# Designing a minibinder against a DUF3108 domain-containing protein

The starting design is a 67-residue minibinder with three helices and an acidic tail. Its target is a DUF3108 domain-containing protein from Myxococcota. All structures and binding effects described here are computed, not measured.

Target sequence: MTSQQPAPTAATAEPADTLGLHPGETMAFEVHISGVLAGEAQLAVGQPGELEGRQVIVVKSRAATAGAAALIKQISDEATSVIDVGTGRPISLESLIVNSGKRTTASAKFAGGIAEVTYQRPTDAQPRTQKINFGNVVVNDAHTAMAQLRGWKATRGATRTVFVIGGRRLWRIDVTYAGEQTIGGTLGNRRAIMFEGKSYRAKPNMTIESNKPARTFTVWLSDDADRVPLKVTASTELGEITMDLTDYAR

Starting binder sequence: SKIPIVIAIYAVAIIYLLDGGGENAEKLIRLASRIMASGSVTDEEMRELRRLLEAVEEDYDNDDDDD

Predicted starting complex, target first:
Amino acid sequence: MTSQQPAPTAATAEPADTLGLHPGETMAFEVHISGVLAGEAQLAVGQPGELEGRQVIVVKSRAATAGAAALIKQISDEATSVIDVGTGRPISLESLIVNSGKRTTASAKFAGGIAEVTYQRPTDAQPRTQKINFGNVVVNDAHTAMAQLRGWKATRGATRTVFVIGGRRLWRIDVTYAGEQTIGGTLGNRRAIMFEGKSYRAKPNMTIESNKPARTFTVWLSDDADRVPLKVTASTELGEITMDLTDYAR
Amino acid sequence: SKIPIVIAIYAVAIIYLLDGGGENAEKLIRLASRIMASGSVTDEEMRELRRLLEAVEEDYDNDDDDD
């Protein structure tokens, strides 16, 4: 087998997903619960750098209670990812939740098909460690999960399942490319790509916690090369949370 | 008026519900919603809201003890 006709194979190669992150971009969001301002969030993407011979990029986000919710509860969640630029996968994740002065910390290191998660809740006398063996399954943090969605080369009806470590919890997320529409917002009307998702609490063995409810959500990304997150909603029969982009800079 | 406090409790309860909350979060949200719709809150209702909020927070703090 010595044929030198690789061109049809090379010509049929599909473009890989993009990284879904733009160095230097920043985003700000408002969070409303059933139409009432209840929180704020920000996300910042750093410049590429090097860590132990790997090209990396740092992404940092913060979410906090604001408006009406802050009257009785001061909750903030900060998360910092170190992401491998070549694979788009997390190397490490550090997160801190502060709830009325009570701290929950979590860190995860991703290597060798294993995520090693160390966390400490306010009630823990010492940190707890667990391992999540994901083998060849792709496991993300929240930053890389959104980046995967932004970089996903998909057509309407395509589906993808991702696993996400958020704080001290593991989630399974099933996402469908649902279509395109124009949406309004503080930044004007924008054409958007709409994704519908279902999220499930998952155990470290990657199975769903069946005693926890599934949640549905919708994500709108700008329908342009930047794929900027414009809006996220999660609805239940008891209420709705929305996160709306209020500022974007690159 | 204490209605702004009820709205704040409702908002916090929705956050807990979406983060895997259970029966206590649902009860809290339903009570808060009923009060918001009526436009007034009694002292008894406020005590129950606060009791439920504490129960929701305790449920959240203990959630990781199961496999």

The binder's first helix lies along a largely hydrophobic target surface that includes Ile33, Val36, Ile72 and Ile241. Its second helix rests against target Leu238, and its third forms a salt bridge with Lys73. The tail's aspartates pair with target Arg121, Arg128, Arg168, Arg169, Arg201 and Lys212.

Each variant is built on the best design so far and compared with it. Changes are always in the binder, and the partners they touch are in the target.

## A11R and R30I

Ala11, in the first helix, packs against Ile33, and Arg30, in the second, against Leu238. What impact do A11R and R30I have on binding strength?

Prediction: Binding strength decreases sharply.

The variant has no reliable pose. A long, charged arginine may be hard to accommodate beside Ile33, but R30I could also be responsible. The starting design stays.

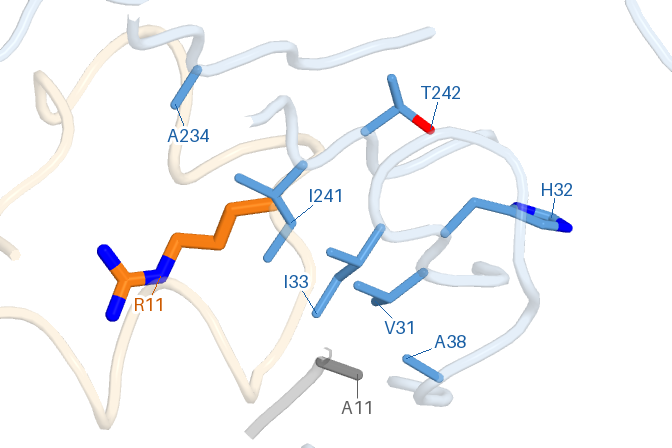
A11R overlaid on the earlier design's pose near Ile33, Ala38 and Ile241, with the old side chain gray, the new one orange and target residues blue. Only one of the repeated predictions is pictured each time, with dashes for its possible hydrogen bonds; a bond that most other predictions lack is treated as absent in the text.

## I5K

Ile5, early in the first helix, only grazes Ile72. Does I5K send binding up or down, or leave it flat?

Prediction: Up.

Lys5 packs against Ile72, although the binder loses packing at Ile7, Val12 and Leu17. Lysine's hydrocarbon stem may cover the isoleucine while its charged tip stays in water. I5K is carried forward.

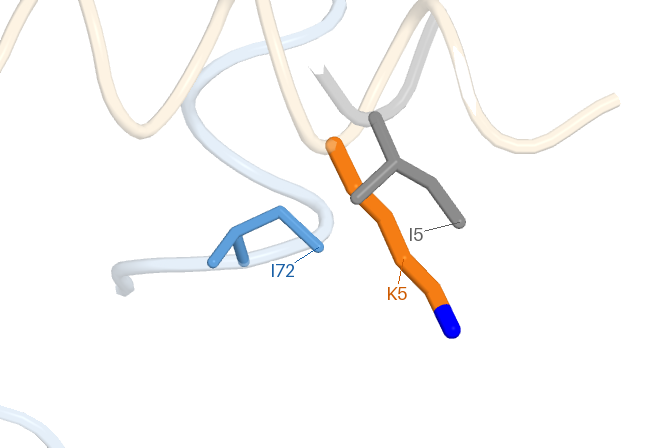
I5K beside target Ile72.

## D19G and I29Q

Asp19 ends the first helix, with a salt bridge to Arg169 and a backbone hydrogen bond to Arg201. Ile29, in the second helix, packs against Leu238. Will D19G and I29Q let the binder engage the target more strongly?

Prediction: No, less strongly.

The pose shifts. Gly19 merely brushes Pro213 and Arg215, and Gln29 hydrogen-bonds to Glu237. Lost charge pairing or lost hydrophobic packing could contribute, and neither change is kept.

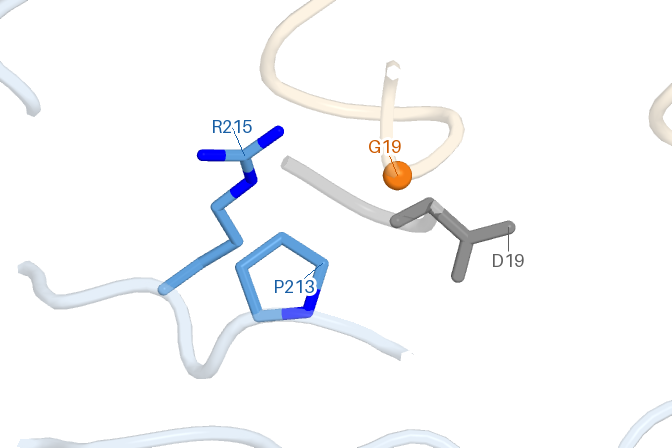
D19G near target Pro213 and Arg215, with the old binder overlaid on the new pose.

## A8L and Y10M

In the first helix, Ala8 sits against Ala69 and Ile72. Tyr10 packs against Ile33 and Ser34 and hydrogen-bonds to the serine. How do A8L and Y10M affect binding strength?

Prediction: Binding strength decreases.

The binder settles differently, with Leu8 grazing Leu238 and Met10 against Ala69. Leucine may be too bulky for its original spot, and methionine lacks tyrosine's ring and hydroxyl. Both changes are dropped.

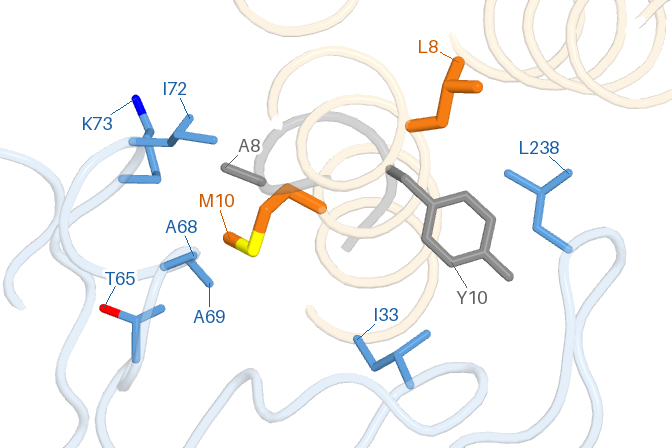
A8L and Y10M among target residues including Ile33, Ala69, Ile72 and Leu238.

## A8G and I9Y

Ala8 packs against Ala69 and Ile72, while neighboring Ile9 now has no consistent partner. Up, down or flat: what do A8G and I9Y do to binding?

Prediction: Up, by a wide margin.

Tyr9 packs against Ile72, and Gly8 lightly touches Ala68, Ala69 and Ile72. Binder Ile7 regains Val36 and Val12 meets Ala69 and Ile72, though Asp19 loses its bonds to Arg169 and Arg201. Glycine may let the helix nestle closer while the ring covers Ile72. Both changes are carried forward.

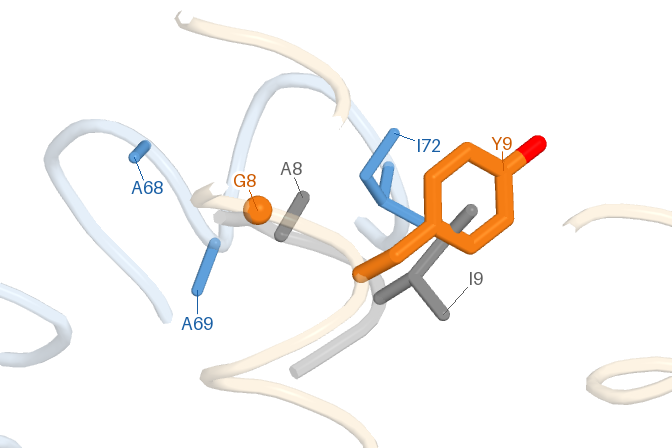
A8G and I9Y beside target Ala68, Ala69 and Ile72.

## P4A and G8A

Near the start of the first helix, Pro4 skims Ala68 and Leu71. Gly8 skims Ala68, Ala69 and Ile72. Will P4A and G8A strengthen the binder's hold?

Prediction: No, it weakens.

Ala4 touches as lightly as proline did, and Ala8 packs against Ala69 and Ile72. Binder Ile7 loses Ala68, and Asp63 loses a backbone hydrogen bond to Arg168. Even a methyl group at position 8 may push the helix outward, although losing proline could matter too. Pro4 and Gly8 stay.

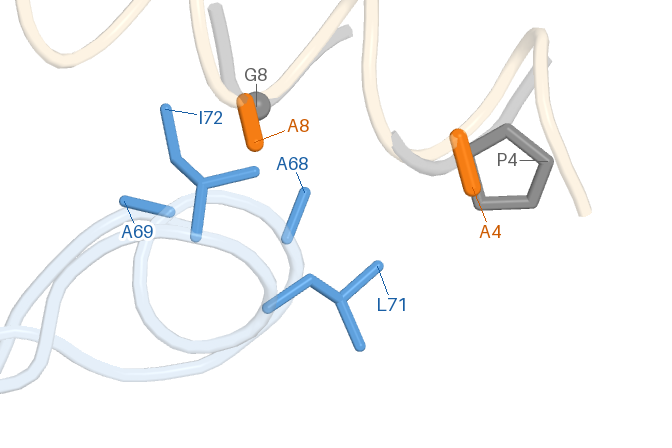
P4A and G8A beside target Ala68, Ala69, Leu71 and Ile72.

## A11I and D63Q

Ala11 now rests against Ile33 and Ala69. In the tail, Asp63 forms salt bridges with Arg169, Arg201 and Lys212, plus backbone hydrogen bonds with Arg168 and Arg169. What is the impact of A11I and D63Q on binding strength?

Prediction: Binding strength falls steeply.

Ile11 adds packing with Val36 and Ala38, but Gln63 hardly reaches Arg169 and Arg201, and neighboring Tyr60 and Asp64 also lose contacts. Removing a negative charge from this basic cluster is a plausible cause, though branched isoleucine may also fit poorly. Neither change is kept.

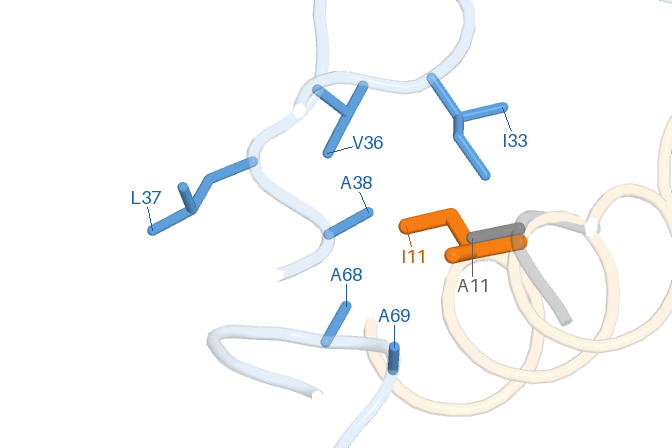
A11I among target Ile33, Val36, Leu37, Ala38, Ala68 and Ala69.

## L53Y and D63E

Leu53, in the third helix, packs against Lys73, and Asp63 pairs with Arg169, Arg201 and Lys212. With L53Y and D63E, is binding up, down or flat?

Prediction: Essentially flat.

Tyr53 reaches Ile72 as well as Lys73. Glu63 keeps the salt bridges but not the backbone hydrogen bonds, and other contacts come and go. Set beside the glutamine variant, this suggests that charge matters more than exact length at position 63. The best design so far stands.

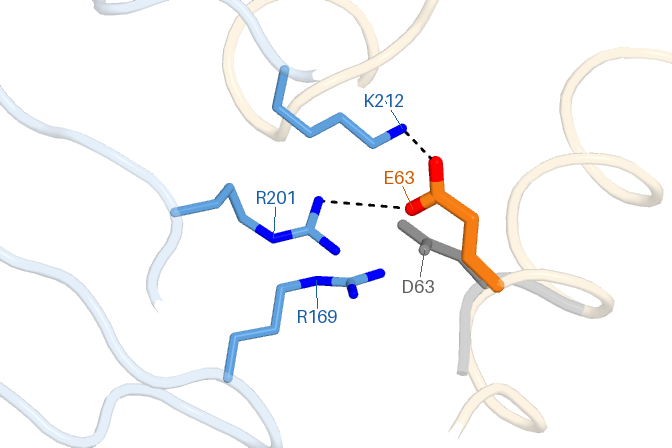
D63E with target Arg169, Arg201 and Lys212.

## I7L and I29K

Ile7, in the first helix, lies against Val36 and Ala68, and Ile29 against Leu238. Will I7L and I29K let the binder engage more strongly?

Prediction: No, much less strongly.

Leu7 keeps only Val36, and Lys29 gives up Leu238 for a faint contact with Glu237. Binder Ile14, Leu17 and Gly20 also lose contacts. Like glutamine, lysine may be a poor partner for Leu238, though the altered shape at position 7 could share the blame. Both changes are dropped.

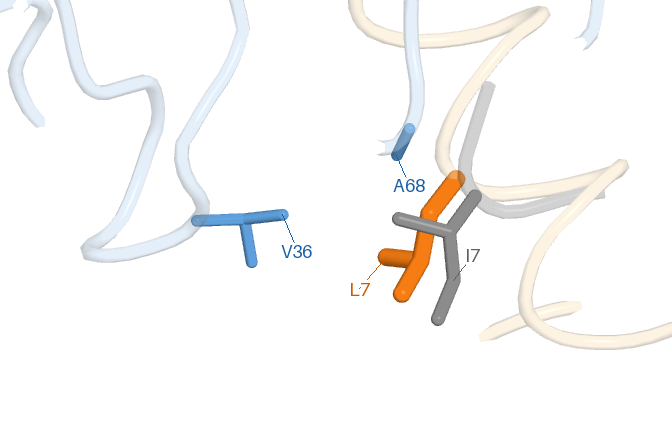
I7L beside target Val36 and Ala68.

## Y10H and D64Q

Tyr10 packs against Ile33 and Ser34 and hydrogen-bonds to Ser34 and the Leu238 backbone. Asp64, in the tail, pairs with Arg121 and Arg128. What do Y10H and D64Q do to binding strength?

Prediction: Binding strength drops greatly.

No dependable pose emerges. Histidine may be too short to bridge tyrosine's partners, and neutral glutamine cannot form salt bridges. Tyr10 and Asp64 stay.

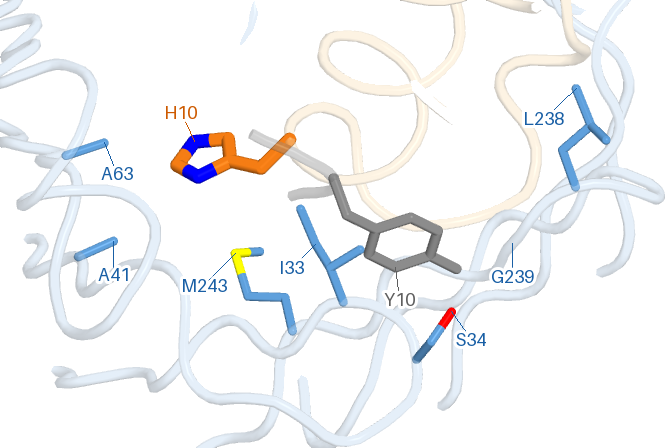
Y10H overlaid on the earlier design's pose near target Ile33, Ser34 and Leu238.

## G8I and D63L

Gly8 lies lightly against Ala68, Ala69 and Ile72, and Asp63 sits among Arg169, Arg201 and Lys212. Do G8I and D63L move binding up or down, or leave it flat?

Prediction: Far down.

The binder cannot be placed with confidence. Isoleucine probably crowds the helix, and leucine puts a hydrocarbon among positive charges. Either could be enough, and neither is kept.

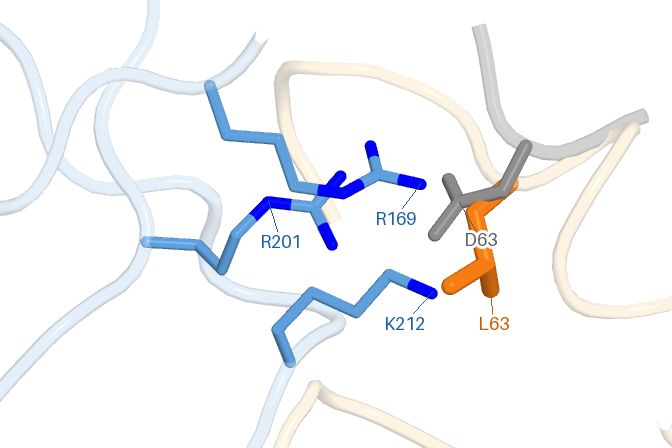
D63L overlaid on the earlier design's pose with target Arg169, Arg201 and Lys212.

## D19Q

In the best design so far, Asp19 has only glancing contact with Trp171 and Arg201. Will D19Q make the binder engage more strongly?

Prediction: No, about as strongly.

Gln19 makes a backbone hydrogen bond with Arg201, while binder Asp64 loses its salt bridge to Arg121. The charge at position 19 seems dispensable in this design, where it has no salt bridge to lose. The change is not adopted.

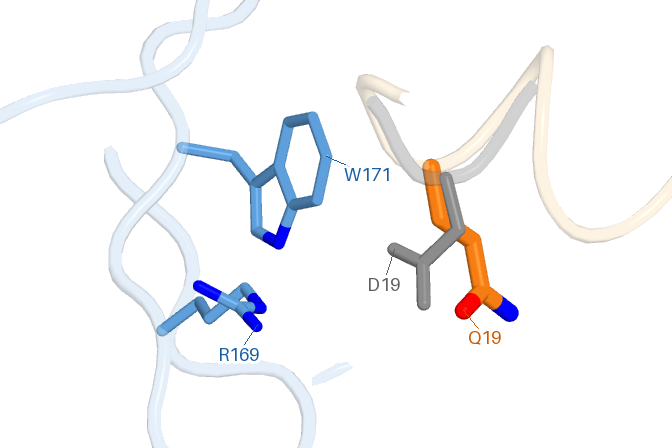
D19Q near target Arg169 and Trp171.

## A11Q and I29A

Ala11 packs against Ile33 and Ala69, and Ile29 against Leu238. What impact do A11Q and I29A have on binding strength?

Prediction: Binding strength increases.

Gln11 packs against Ile33 and Ala38 and hydrogen-bonds to the backbone of Val36, Leu37 and Ala69. Ala29 still meets Leu238. Binder Asp19 regains its bonds and Leu18 gains Ala234, while Ile7, Val12 and Leu17 lose some packing. Glutamine's amide may satisfy backbone groups within this otherwise hydrophobic site, although its share of the gain is not isolated. Both changes are carried forward.

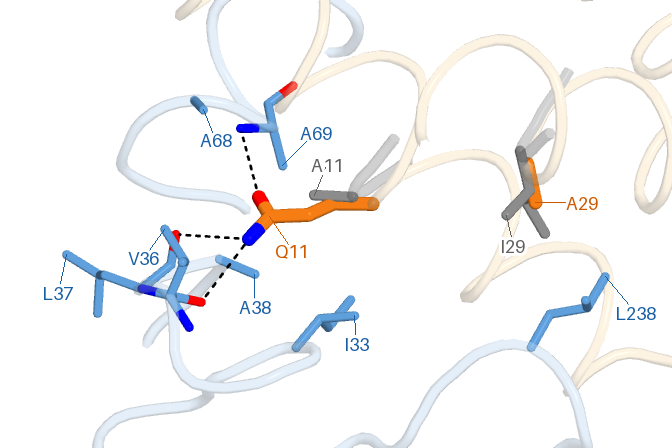
A11Q and I29A with target residues including Ile33, Val36, Leu37, Ala69 and Leu238.

## P4W and Q11V

Pro4 brushes Ala68 and Leu71, and Gln11 bonds to the backbone of Val36, Leu37 and Ala69. Up, down or flat: how do P4W and Q11V affect binding?

Prediction: Down, markedly.

Trp4 packs against Ala68 and Leu71, and Val11 against Ile33, Val36, Ala38 and Ala69. Glutamine's hydrogen bonds are gone, and binder Leu18 and Gly20 lose contacts. Extra packing apparently cannot replace those bonds, though tryptophan may carry its own cost. Pro4 and Gln11 stay.

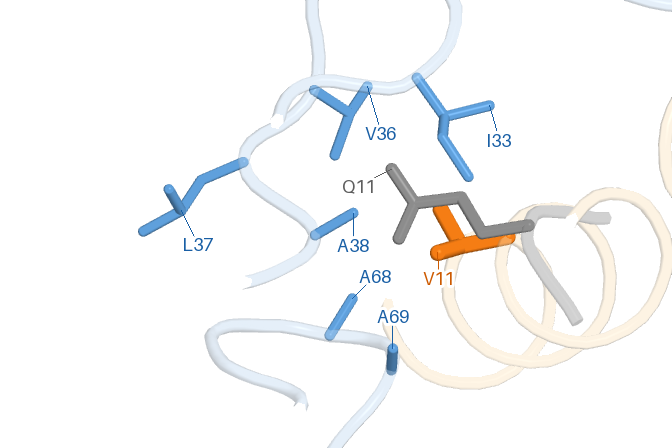
Q11V among target Ile33, Val36, Leu37, Ala38, Ala68 and Ala69.

## L18Y

Leu18, late in the first helix, packs against Arg215, Ala234, Thr236 and Ile241. Will L18Y tighten the binder's grip?

Prediction: No, it stays about the same.

Tyr18 keeps those partners, adds Ser235 and forms hydrogen bonds involving the backbone with Arg215 and Thr216. Binder Asp19 and Gly20 lose their polar contacts, so gains and losses may cancel. Leu18 stays.

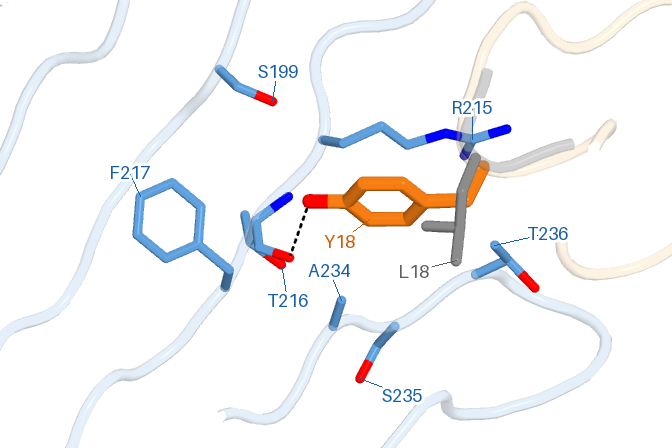
L18Y among target residues including Arg215, Thr216, Ala234, Ser235 and Thr236.

## E57Y and Y60W

In the third helix, Glu57 forms a salt bridge with Lys73, and Tyr60 a backbone hydrogen bond with Arg168. How do E57Y and Y60W alter binding strength?

Prediction: Binding strength decreases substantially.

With no trustworthy pose, contacts cannot explain the result. The lost charge or the added aromatic bulk may be at fault. Neither change is kept.

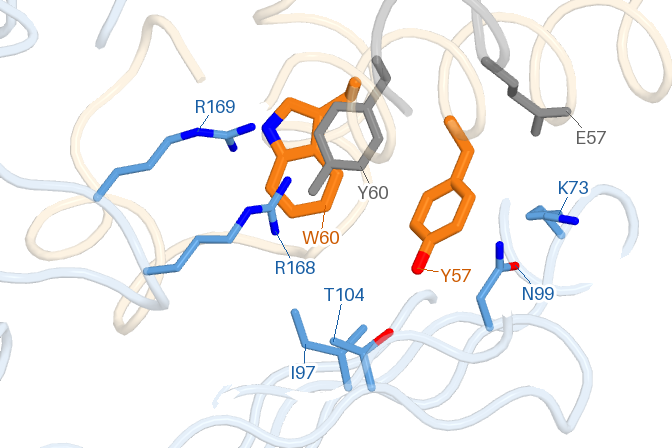
E57Y and Y60W near target residues including Lys73, Arg168 and Arg169.

## What this target wants from a binder

The best design overall carries I5K, A8G, I9Y, A11Q and I29A. Its modelled interface is confident, and it is predicted to bind far better than the start.

Final binder sequence: SKIPKVIGYYQVAIIYLLDGGGENAEKLARLASRIMASGSVTDEEMRELRRLLEAVEEDYDNDDDDD

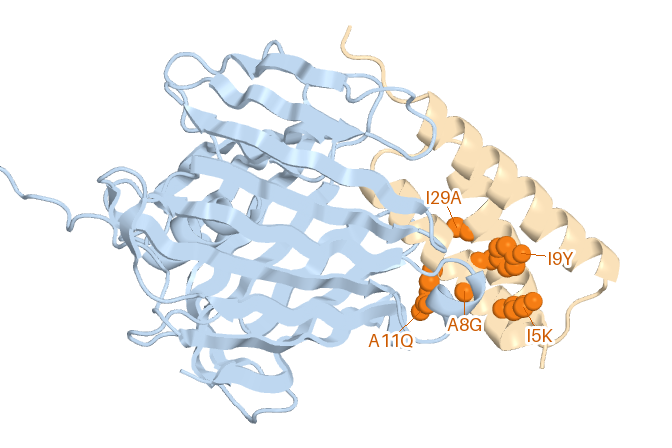
The final complex, with the target pale blue, the binder pale orange and side chains that differ from the start as orange spheres.

The first helix carries most of the interface. The predictions favor binder Lys5 and Tyr9 against target Ile72, with glycine between them at position 8. They favor side chains that both pack and hydrogen-bond at positions 10 and 11: tyrosine reaching Ser34 and the Leu238 backbone, and glutamine reaching the backbone of Val36, Leu37 and Ala69. Binder Ile7, Val12, Ile14, Ile15, Leu17 and Leu18 supply hydrophobic packing, and position 18 also tolerates tyrosine.

Elsewhere, the predictions favor a nonpolar residue at position 29 against target Leu238, where alanine suffices. They also favor keeping binder Glu57, Asp63 and Asp64 opposite the target's lysines and arginines, with glutamate acceptable at 63.

They argue against bulk at position 8, arginine or branched hydrophobic residues at 11, replacing Tyr10, long polar side chains at 29, and neutralizing those acidic positions. Most of these preferences come from paired changes, so each is an inference about the individual position.